Researcher: A histidine in a target loop sits at the heart of this site on Mhun_1135, a UPF0179 protein from Methanospirillum hungatei JF-1.

The target sequence is MEQKKTRVTIVGSVYAQPGTQFVYMGRADQCESCTIARVCHNLESGRRYEVVAIRAASHRCPVHHGGAVTVDVAEAPVEMRVSPDIARKNTTIVVKFPECDEACETFAACHPIGVVEGQKYIITDVLEGEAAPCRTGPSPVLVRVVPLPEGLPRYTP

The starting 88-residue minibinder is QNRNGSLRVPLYPFYMSKGGEPTVVTINNPDKFSKEELEELLKEIRHQLRLKRRMRRRVKRKYRRAWRRAVRSLREVERLVEELIREQ

Predicted starting complex, target first:
């Protein structure tokens, strides 16, 4: 029921469809001289976004075939693995990634792209998935997380 | 899995300029794209491959492995999109 916050940004025309998701990681080299880069790159690095609406404005862009289009985006949920101790539906967590060897079979699921370490997320679902071996602890549990809505102060330990 | 699942398109050259992981676009339900939409997507993938090939000699050593992974991923998506077009 809470109002979903959106931002205006610009994406490649090929990707400009409601439901398209991306994890924003920064500018391309070509963007350093681009006059509209401030609108394209008004997102937070490491966050996952979803296109929710398409606007009529088109732009030339050398990074994308067919140029780029102005869109509205909102932050999107991410699937990740967490310790079973905290894997409870409808709870708030402060995300902390485990220190693991990149060779670990579940490294990517425990260190998801699209989630920012140190920030608050709500576990919306505990998912049933295949058992994930872990060399340093109990098998991590697959969950779906969303960012905590803006405007709530952080008072947790 | 990609036939009825999502396609993951690594955008290049983002990690070339910022030194990190690439921006990755997820395209859901690509089997529902029209032939025209798939052809435009194929052009975009090939454009991304051309950008990566132009940067090959300029890729810093610490990013060379990530560059190779991105190229392999794009070639895999290219083949899958070509197959989807043929099925139209």
């Amino acid at each position: 029921m809470e109002q979903k916050k959106t931002r205006v940004t610009i994406v490649g025309s090929v990707y400009a469809q409601p439901g398209t998701q991306f994890v924003y990681m920064g500018r391309a080299d070509q963007c350093e001289s681009c006059t509209i880069a401030r609108v394209c790159h008004n997102l937070e690095s490491g966050r996952r976004y979803e296109v929710v609406a398409i606007r009529a404005a088109s732009h030339r862009c050398p990074v994308h075939h067919g140029g780029a289009v102005t869109v509205d985006v909102a932050e999107a949920p991410v699937e990740m693995r967490v310790s079973p101790d905290i894997a409870r539906k409808n709870t708030t967590i402060v995300v902390k990634f485990p220190e693991c060897d990149e060779a670990c079979e579940t490294f990517a699921a425990c260190h998801p792209i699209g989630v920012v370490e140190g920030q608050k997320y709500i576990i919306t679902d505990v998912l049933e998935g295949e058992a994930a071996p872990c060399r340093t602890g109990p098998s991590p549990v697959l969950v779906r997380v969303v960012p905590l809505p803006e405007g709530l102060p952080r008072y947790t330990p | 899995q990609n036939r009825n699942g999502s396609l993951r398109v690594p955008l290049y050259p983002f990690y070339m300029s910022k030194g990190g992981e690439p921006t990755v676009v997820t395209i859901n339900n690509p089997d529902k794209f029209s032939k025209e939409e798939l052809e435009e997507l194929l052009k975009e993938i090939r454009h991304q491959l051309r950008l990566k090939r132009r940067m090959r000699r300029r890729v810093k050593r610490k990013y060379r492995r990530a560059w190779r992974r991105a190229v392999r991923s794009l070639r895999e998506v290219e083949r899958l999109v070509e197959e989807l077009i043929r099925e139209q």

How do they meet?

Modeller: Every structure and outcome here is computed, not measured. That histidine, H64, and target Y15 hydrogen-bond to E44 on a binder helix. Binder V24 and T26 pair their backbones with a target strand at V23 and Q21, and a long binder loop passes target M25 and A28.

Researcher: Is the R8V/E21F variant predicted to bind more strongly?

Modeller: No, it appears comparable, so the start remains the running best. Binder V8 removes a positive charge near target R48, and F21 keeps the packing on target M25 while adding a backbone hydrogen bond. Binder T23 loses its own bond to M25, perhaps offsetting this.

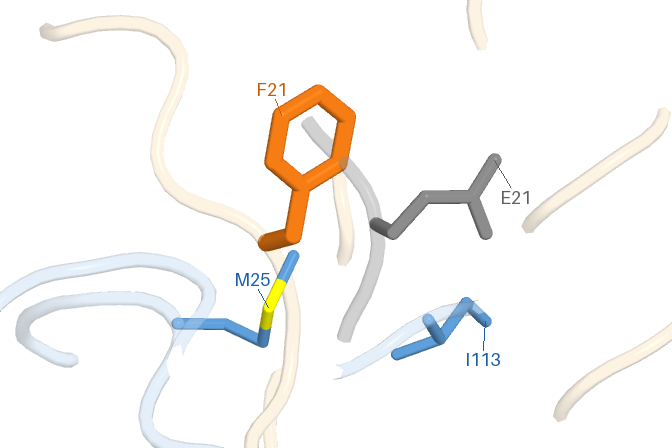
E21F is shown by target M25 and I113, with the old side chain gray, the new one orange and target residues blue. These views use one predicted model apiece and draw its polar contacts as dashes; a bond that most other predictions lack is treated as absent in the text.

Researcher: Tell me if T26Q compromises binding.

Modeller: It doesn't; predicted binding strengthens, and this becomes the running best. The binder strand keeps its backbone bond to target Q21 but loses the threonine's packing there, so the contacts don't explain the gain.

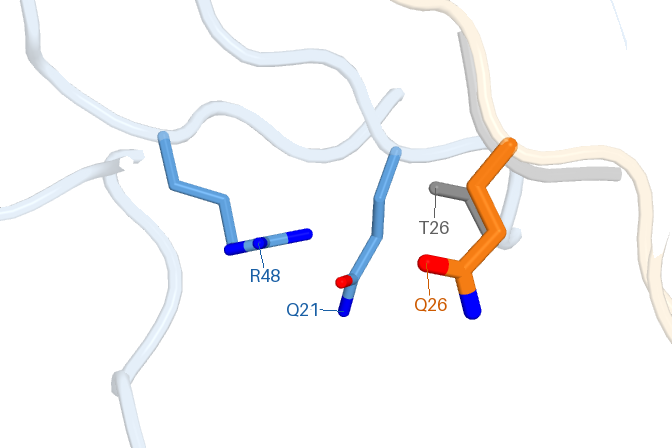
T26Q is shown with target Q21 and R48.

Researcher: Assess whether P13E/H47F is likely to gain or lose affinity.

Modeller: It is predicted to lose a great deal. Beforehand, binder P13 rests on target A28, while H47 touches target H64 and hydrogen-bonds to the P62 backbone. The variant has no reliable placement, and this trial cannot separate the substitutions.

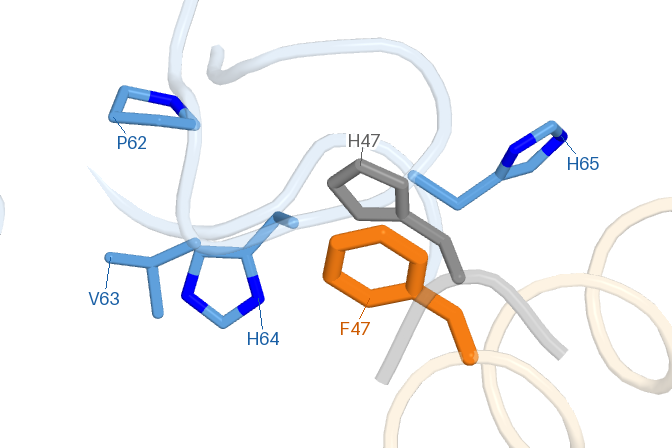
H47F is shown with target P62, V63, H64 and H65.

Researcher: Is F14I predicted to bind more strongly?

Modeller: No, it looks about the same. In the binder loop, F14 has no lasting target contact and isoleucine only grazes target D29, suggesting little depends on this side chain.

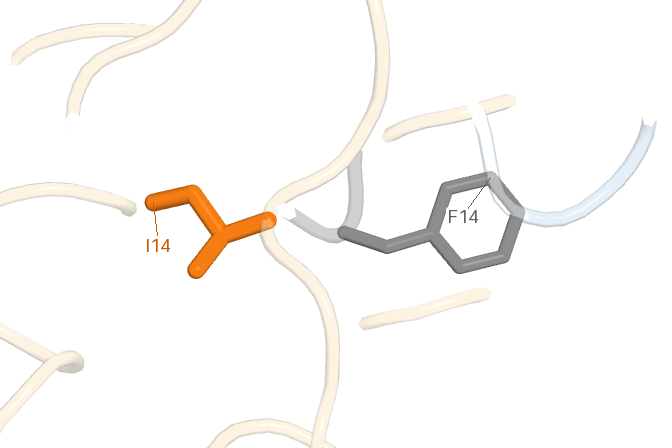
F14I is shown with the old binder overlaid on the new pose and no target residue close enough to draw.

Researcher: Does Y15V/L51M compromise binding?

Modeller: No, predicted binding is intact. Binder position 15 trades packing on target R27 for packing and a backbone bond with D29. On the binder helix, methionine covers target V63 as leucine does, plausibly an even hydrophobic exchange.

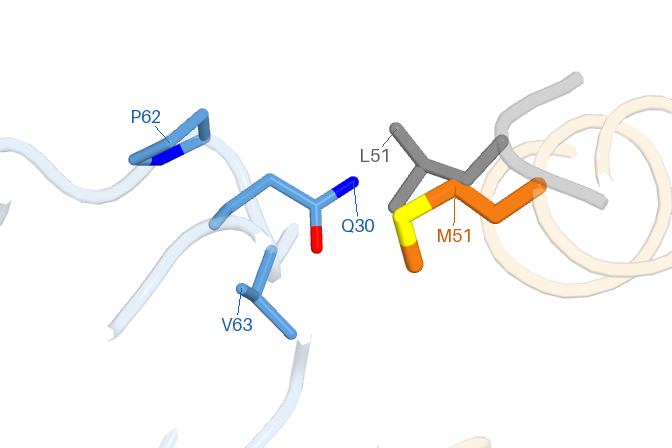
L51M is shown with target Q30, P62 and V63.

Researcher: Is P13N/H47F likely to gain or lose affinity?

Modeller: Likely neither; affinity is expected to hold. Binder N13 still touches target A28 and adds a hydrogen bond to the G26 backbone. Binder F47 gives up histidine's hydrogen bond but lies along target P62 through H65. Since H47F is tolerated here, the earlier large loss points to glutamate at 13, alone or combined with F47.

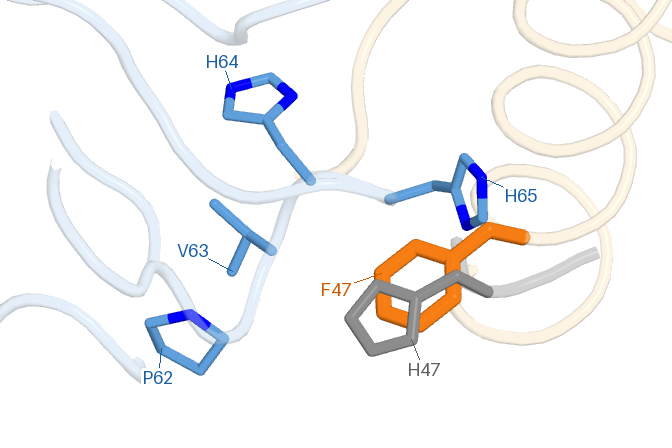
H47F is shown beside target P62 through H65.

Researcher: Is F14R/E21F predicted to bind more tightly?

Modeller: No, it appears comparable. Previously unengaged, binder position 14 gains a salt bridge to target E32 and a backbone bond to R27, whose like charge may cancel the benefit. Binder position 21 shifts from brushing target M25 to packing against I113.

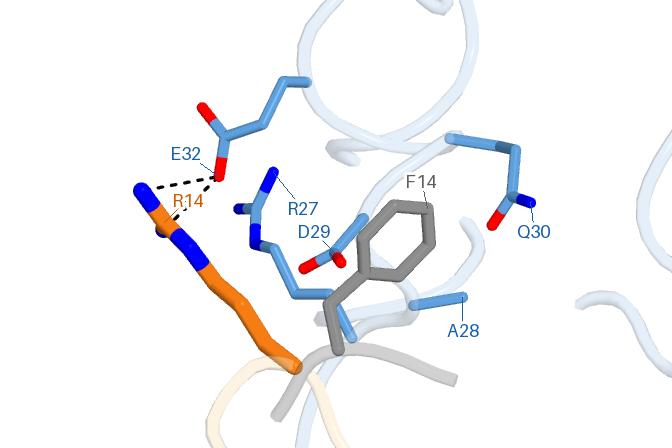
F14R is shown with target R27, D29 and E32.

Researcher: Tell me if P22M weakens binding.

Modeller: No, modelled binding holds. The binder's loop proline only skims target V23 and M25, and methionine only skims M25, so the longer side chain seems to find nothing to fill.

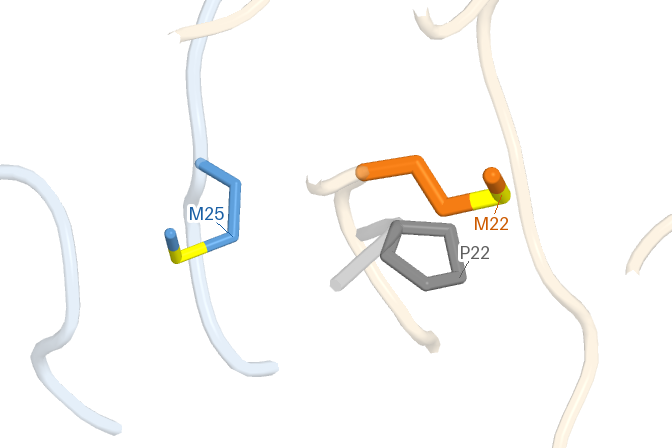
P22M is shown with target M25.

Researcher: Assess whether E21K/E37R gains or loses affinity.

Modeller: It is predicted to gain, and both substitutions join T26Q in the running best. Faint glutamate contacts become packing: binder K21 against target M25, and R37, on the helix, against target Q17. Longer side chains or the more positive charge may help, but neither substitution can be credited alone.

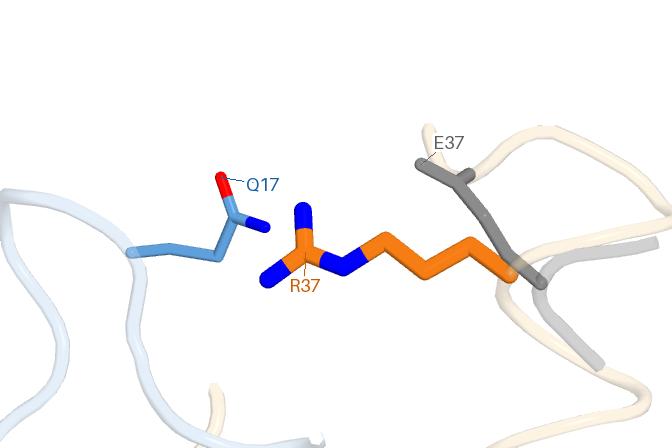
E37R is shown with target Q17.

Researcher: Is E44Q predicted to bind more strongly?

Modeller: No, it appears to bind far more weakly. Binder E44 packs against and hydrogen-bonds to target Y15 and H64. Glutamine loses those contacts, keeping the V14 packing and the bond to the H65 backbone. A carboxylate accepts hydrogen bonds at both oxygens, whereas an amide replaces one with a donor, which probably breaks this network.

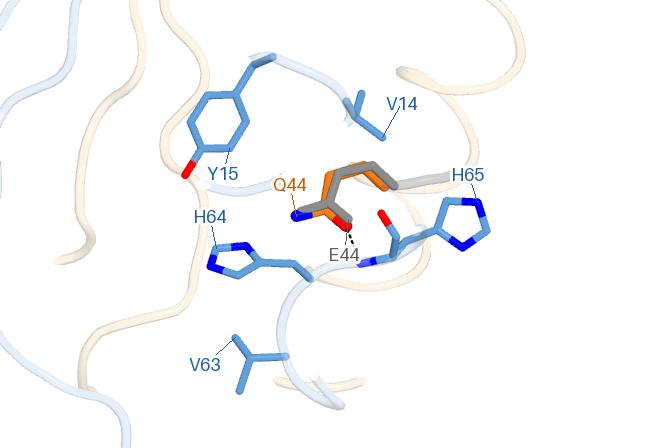
E44Q is shown with target V14, Y15, H64 and H65.

Researcher: Does T23Y/Q26S compromise binding?

Modeller: Yes, predicted binding is weaker. Binder Y23 spreads over target F22 through M25 but loses threonine's hydrogen bond to the M25 backbone. Binder S26 keeps the strand pairing but lacks the bond to target R48 that Q26 makes in the current running best. Either loss could matter.

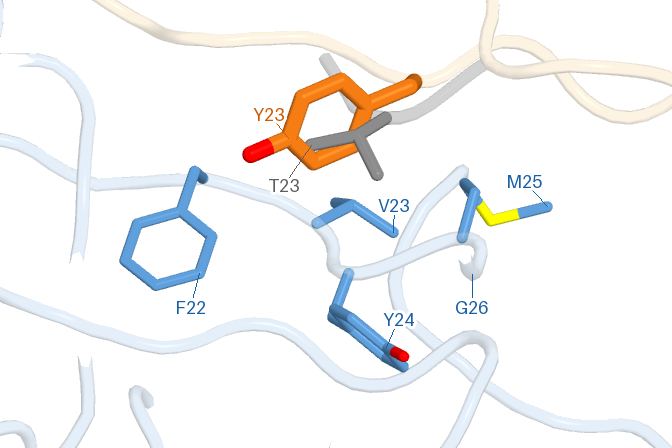
T23Y is shown with target F22 through G26.

Researcher: Is T23V likely to gain or lose affinity?

Modeller: A large loss is predicted. Valine resembles threonine in shape but has no hydroxyl to bond with the target M25 backbone, and it only brushes M25 through A28. Binder Q26 also loses its pairing with target Q21, suggesting that the hydroxyl helps hold the neighbouring strand in place.

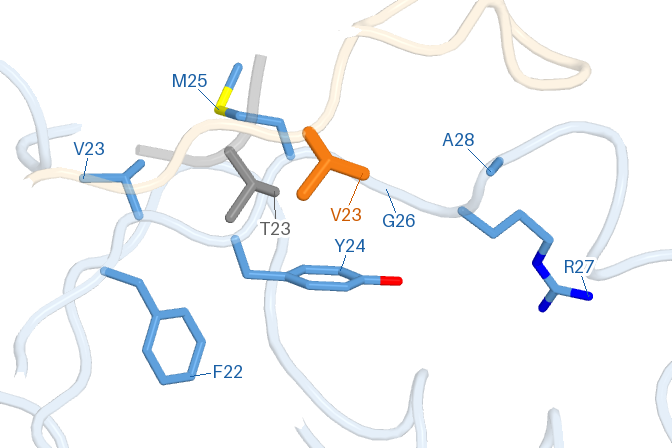
T23V is shown with target F22 through A28.

Researcher: Is S17R predicted to strengthen binding?

Modeller: No, it appears to weaken it. Binder S17 lightly touches target D29, but arginine finds no stable partner despite that opposite charge. The loop gains contacts at target G26 and R27 while binder K21 loses its packing on M25, so an unfavorable rearrangement is possible.

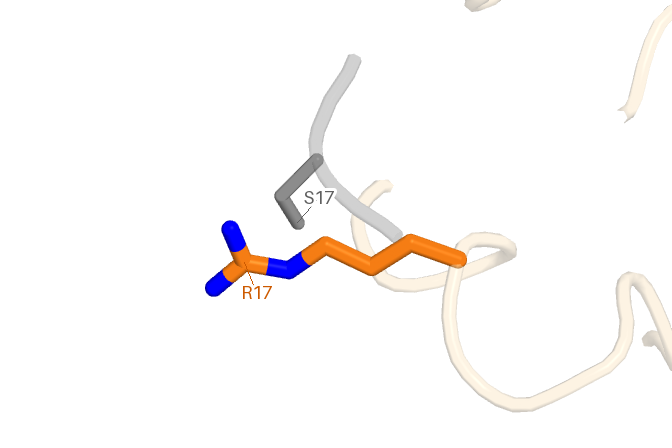
S17R is shown with the old binder overlaid on the new pose and no target residue close enough to draw.

Researcher: Tell me if N4R/Y15F compromises binding.

Modeller: It doesn't; predicted binding improves slightly, and both substitutions enter the running best. Binder position 4 has no persistent contact either way, and F15 touches target D29 less than tyrosine does. The contacts leave this small gain unexplained.

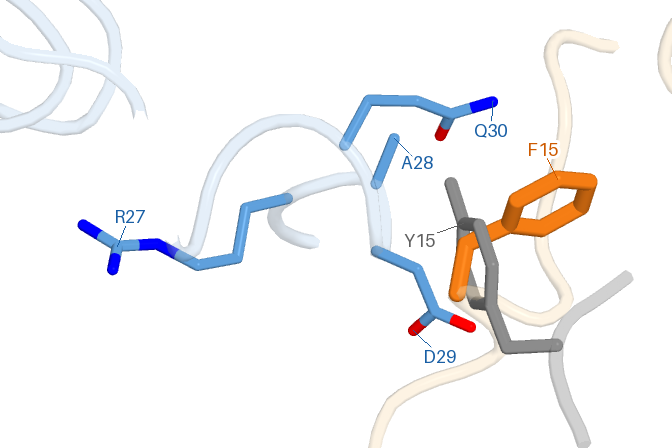
Binder Y15F is shown with target R27 through Q30.

Researcher: Assess whether R8E/I27F gains or loses affinity.

Modeller: It is expected to lose affinity. Binder position 8 swaps a glancing contact with target I113 for one with R48. Binder F27 still meets target Y15, but L11, E40 and L41 lose contacts with target H64, H65 and V14, respectively. The bulkier ring might be responsible, though this trial doesn't isolate it.

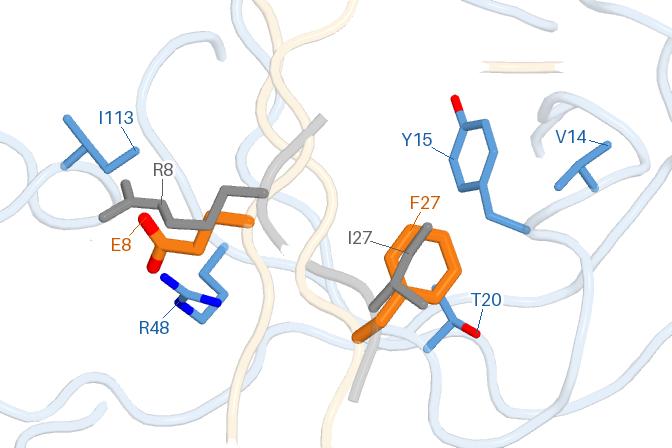
I27F and R8E are shown with target V14, Y15, T20, R48 and I113.

Researcher: Is Q26T/I27F predicted to bind more strongly?

Modeller: No, it appears to bind more weakly. Binder position 26 keeps its backbone bond to target Q21, and 27 stays against target Y15, so these contacts offer no explanation. Undoing T26Q and enlarging position 27 could both contribute.

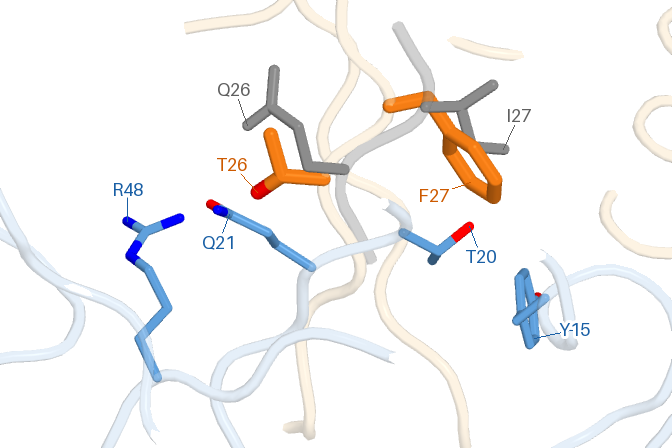
Q26T and I27F are shown with target Y15, T20, Q21 and R48.

Researcher: Does P13G/Q26T compromise binding?

Modeller: Yes, predicted binding slips slightly. Binder position 13 has no steady contact before or after, and the pairing with target Q21 persists, though binder L11 leaves target H64. This fits a preference for glutamine at 26, but glycine's flexibility could also cost something.

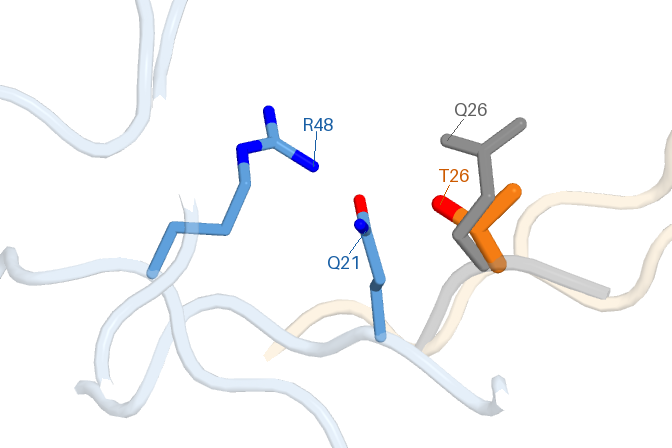
Q26T is shown with target Q21 and R48.

Researcher: Is R8E alone likely to gain or lose affinity?

Modeller: Likely neither; predicted affinity holds, and the running best stays. Either side chain merely grazes target I113. That makes I27F the likelier cause of the loss with R8E/I27F.

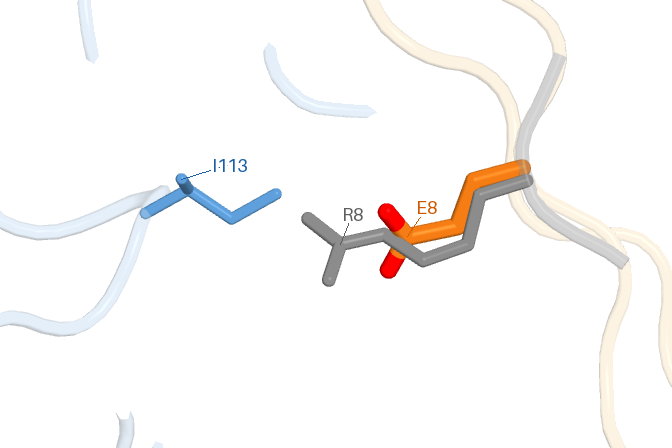
R8E is shown with target I113.

Researcher: Which design comes out best overall?

Modeller: The one carrying N4R/Y15F/E21K/T26Q/E37R. It is predicted to bind far better than the start, with moderate confidence in its interface.

Its sequence is QNRRGSLRVPLYPFFMSKGGKPTVVQINNPDKFSKERLEELLKEIRHQLRLKRRMRRRVKRKYRRAWRRAVRSLREVERLVEELIREQ

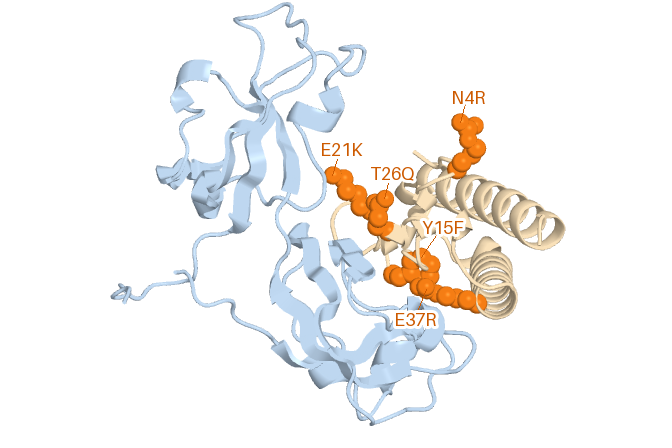
The final complex is shown with the target pale blue, the binder pale orange and the changed side chains as orange spheres.

Researcher: What does this target want from a binder?

Modeller: The predictions most clearly favor precise polar contacts: a carboxylate at binder 44 for target Y15, H64 and the H65 backbone, and threonine's hydroxyl at 23 for the target M25 backbone. Even replacements of similar shape bring large predicted losses.

Around these, the best design pairs binder 24 and 26 with the target strand. Hydrophobic binder residues L11, V25 and I27 cover target Y15, while L41 and L51 meet target V14 and V63, although among these hydrophobic positions only 27 and 51 are varied. The predictions also favor glutamine at 26 and, taken together, long positive side chains at 21 and 37.

They argue against glutamine at 44, valine at 23, arginine at 17, and probably glutamate at 13 and phenylalanine at 27. Binder positions 8, 14 and 22 tolerate the substitutions tried, and extra loop contacts alone are no reliable sign of better predicted binding.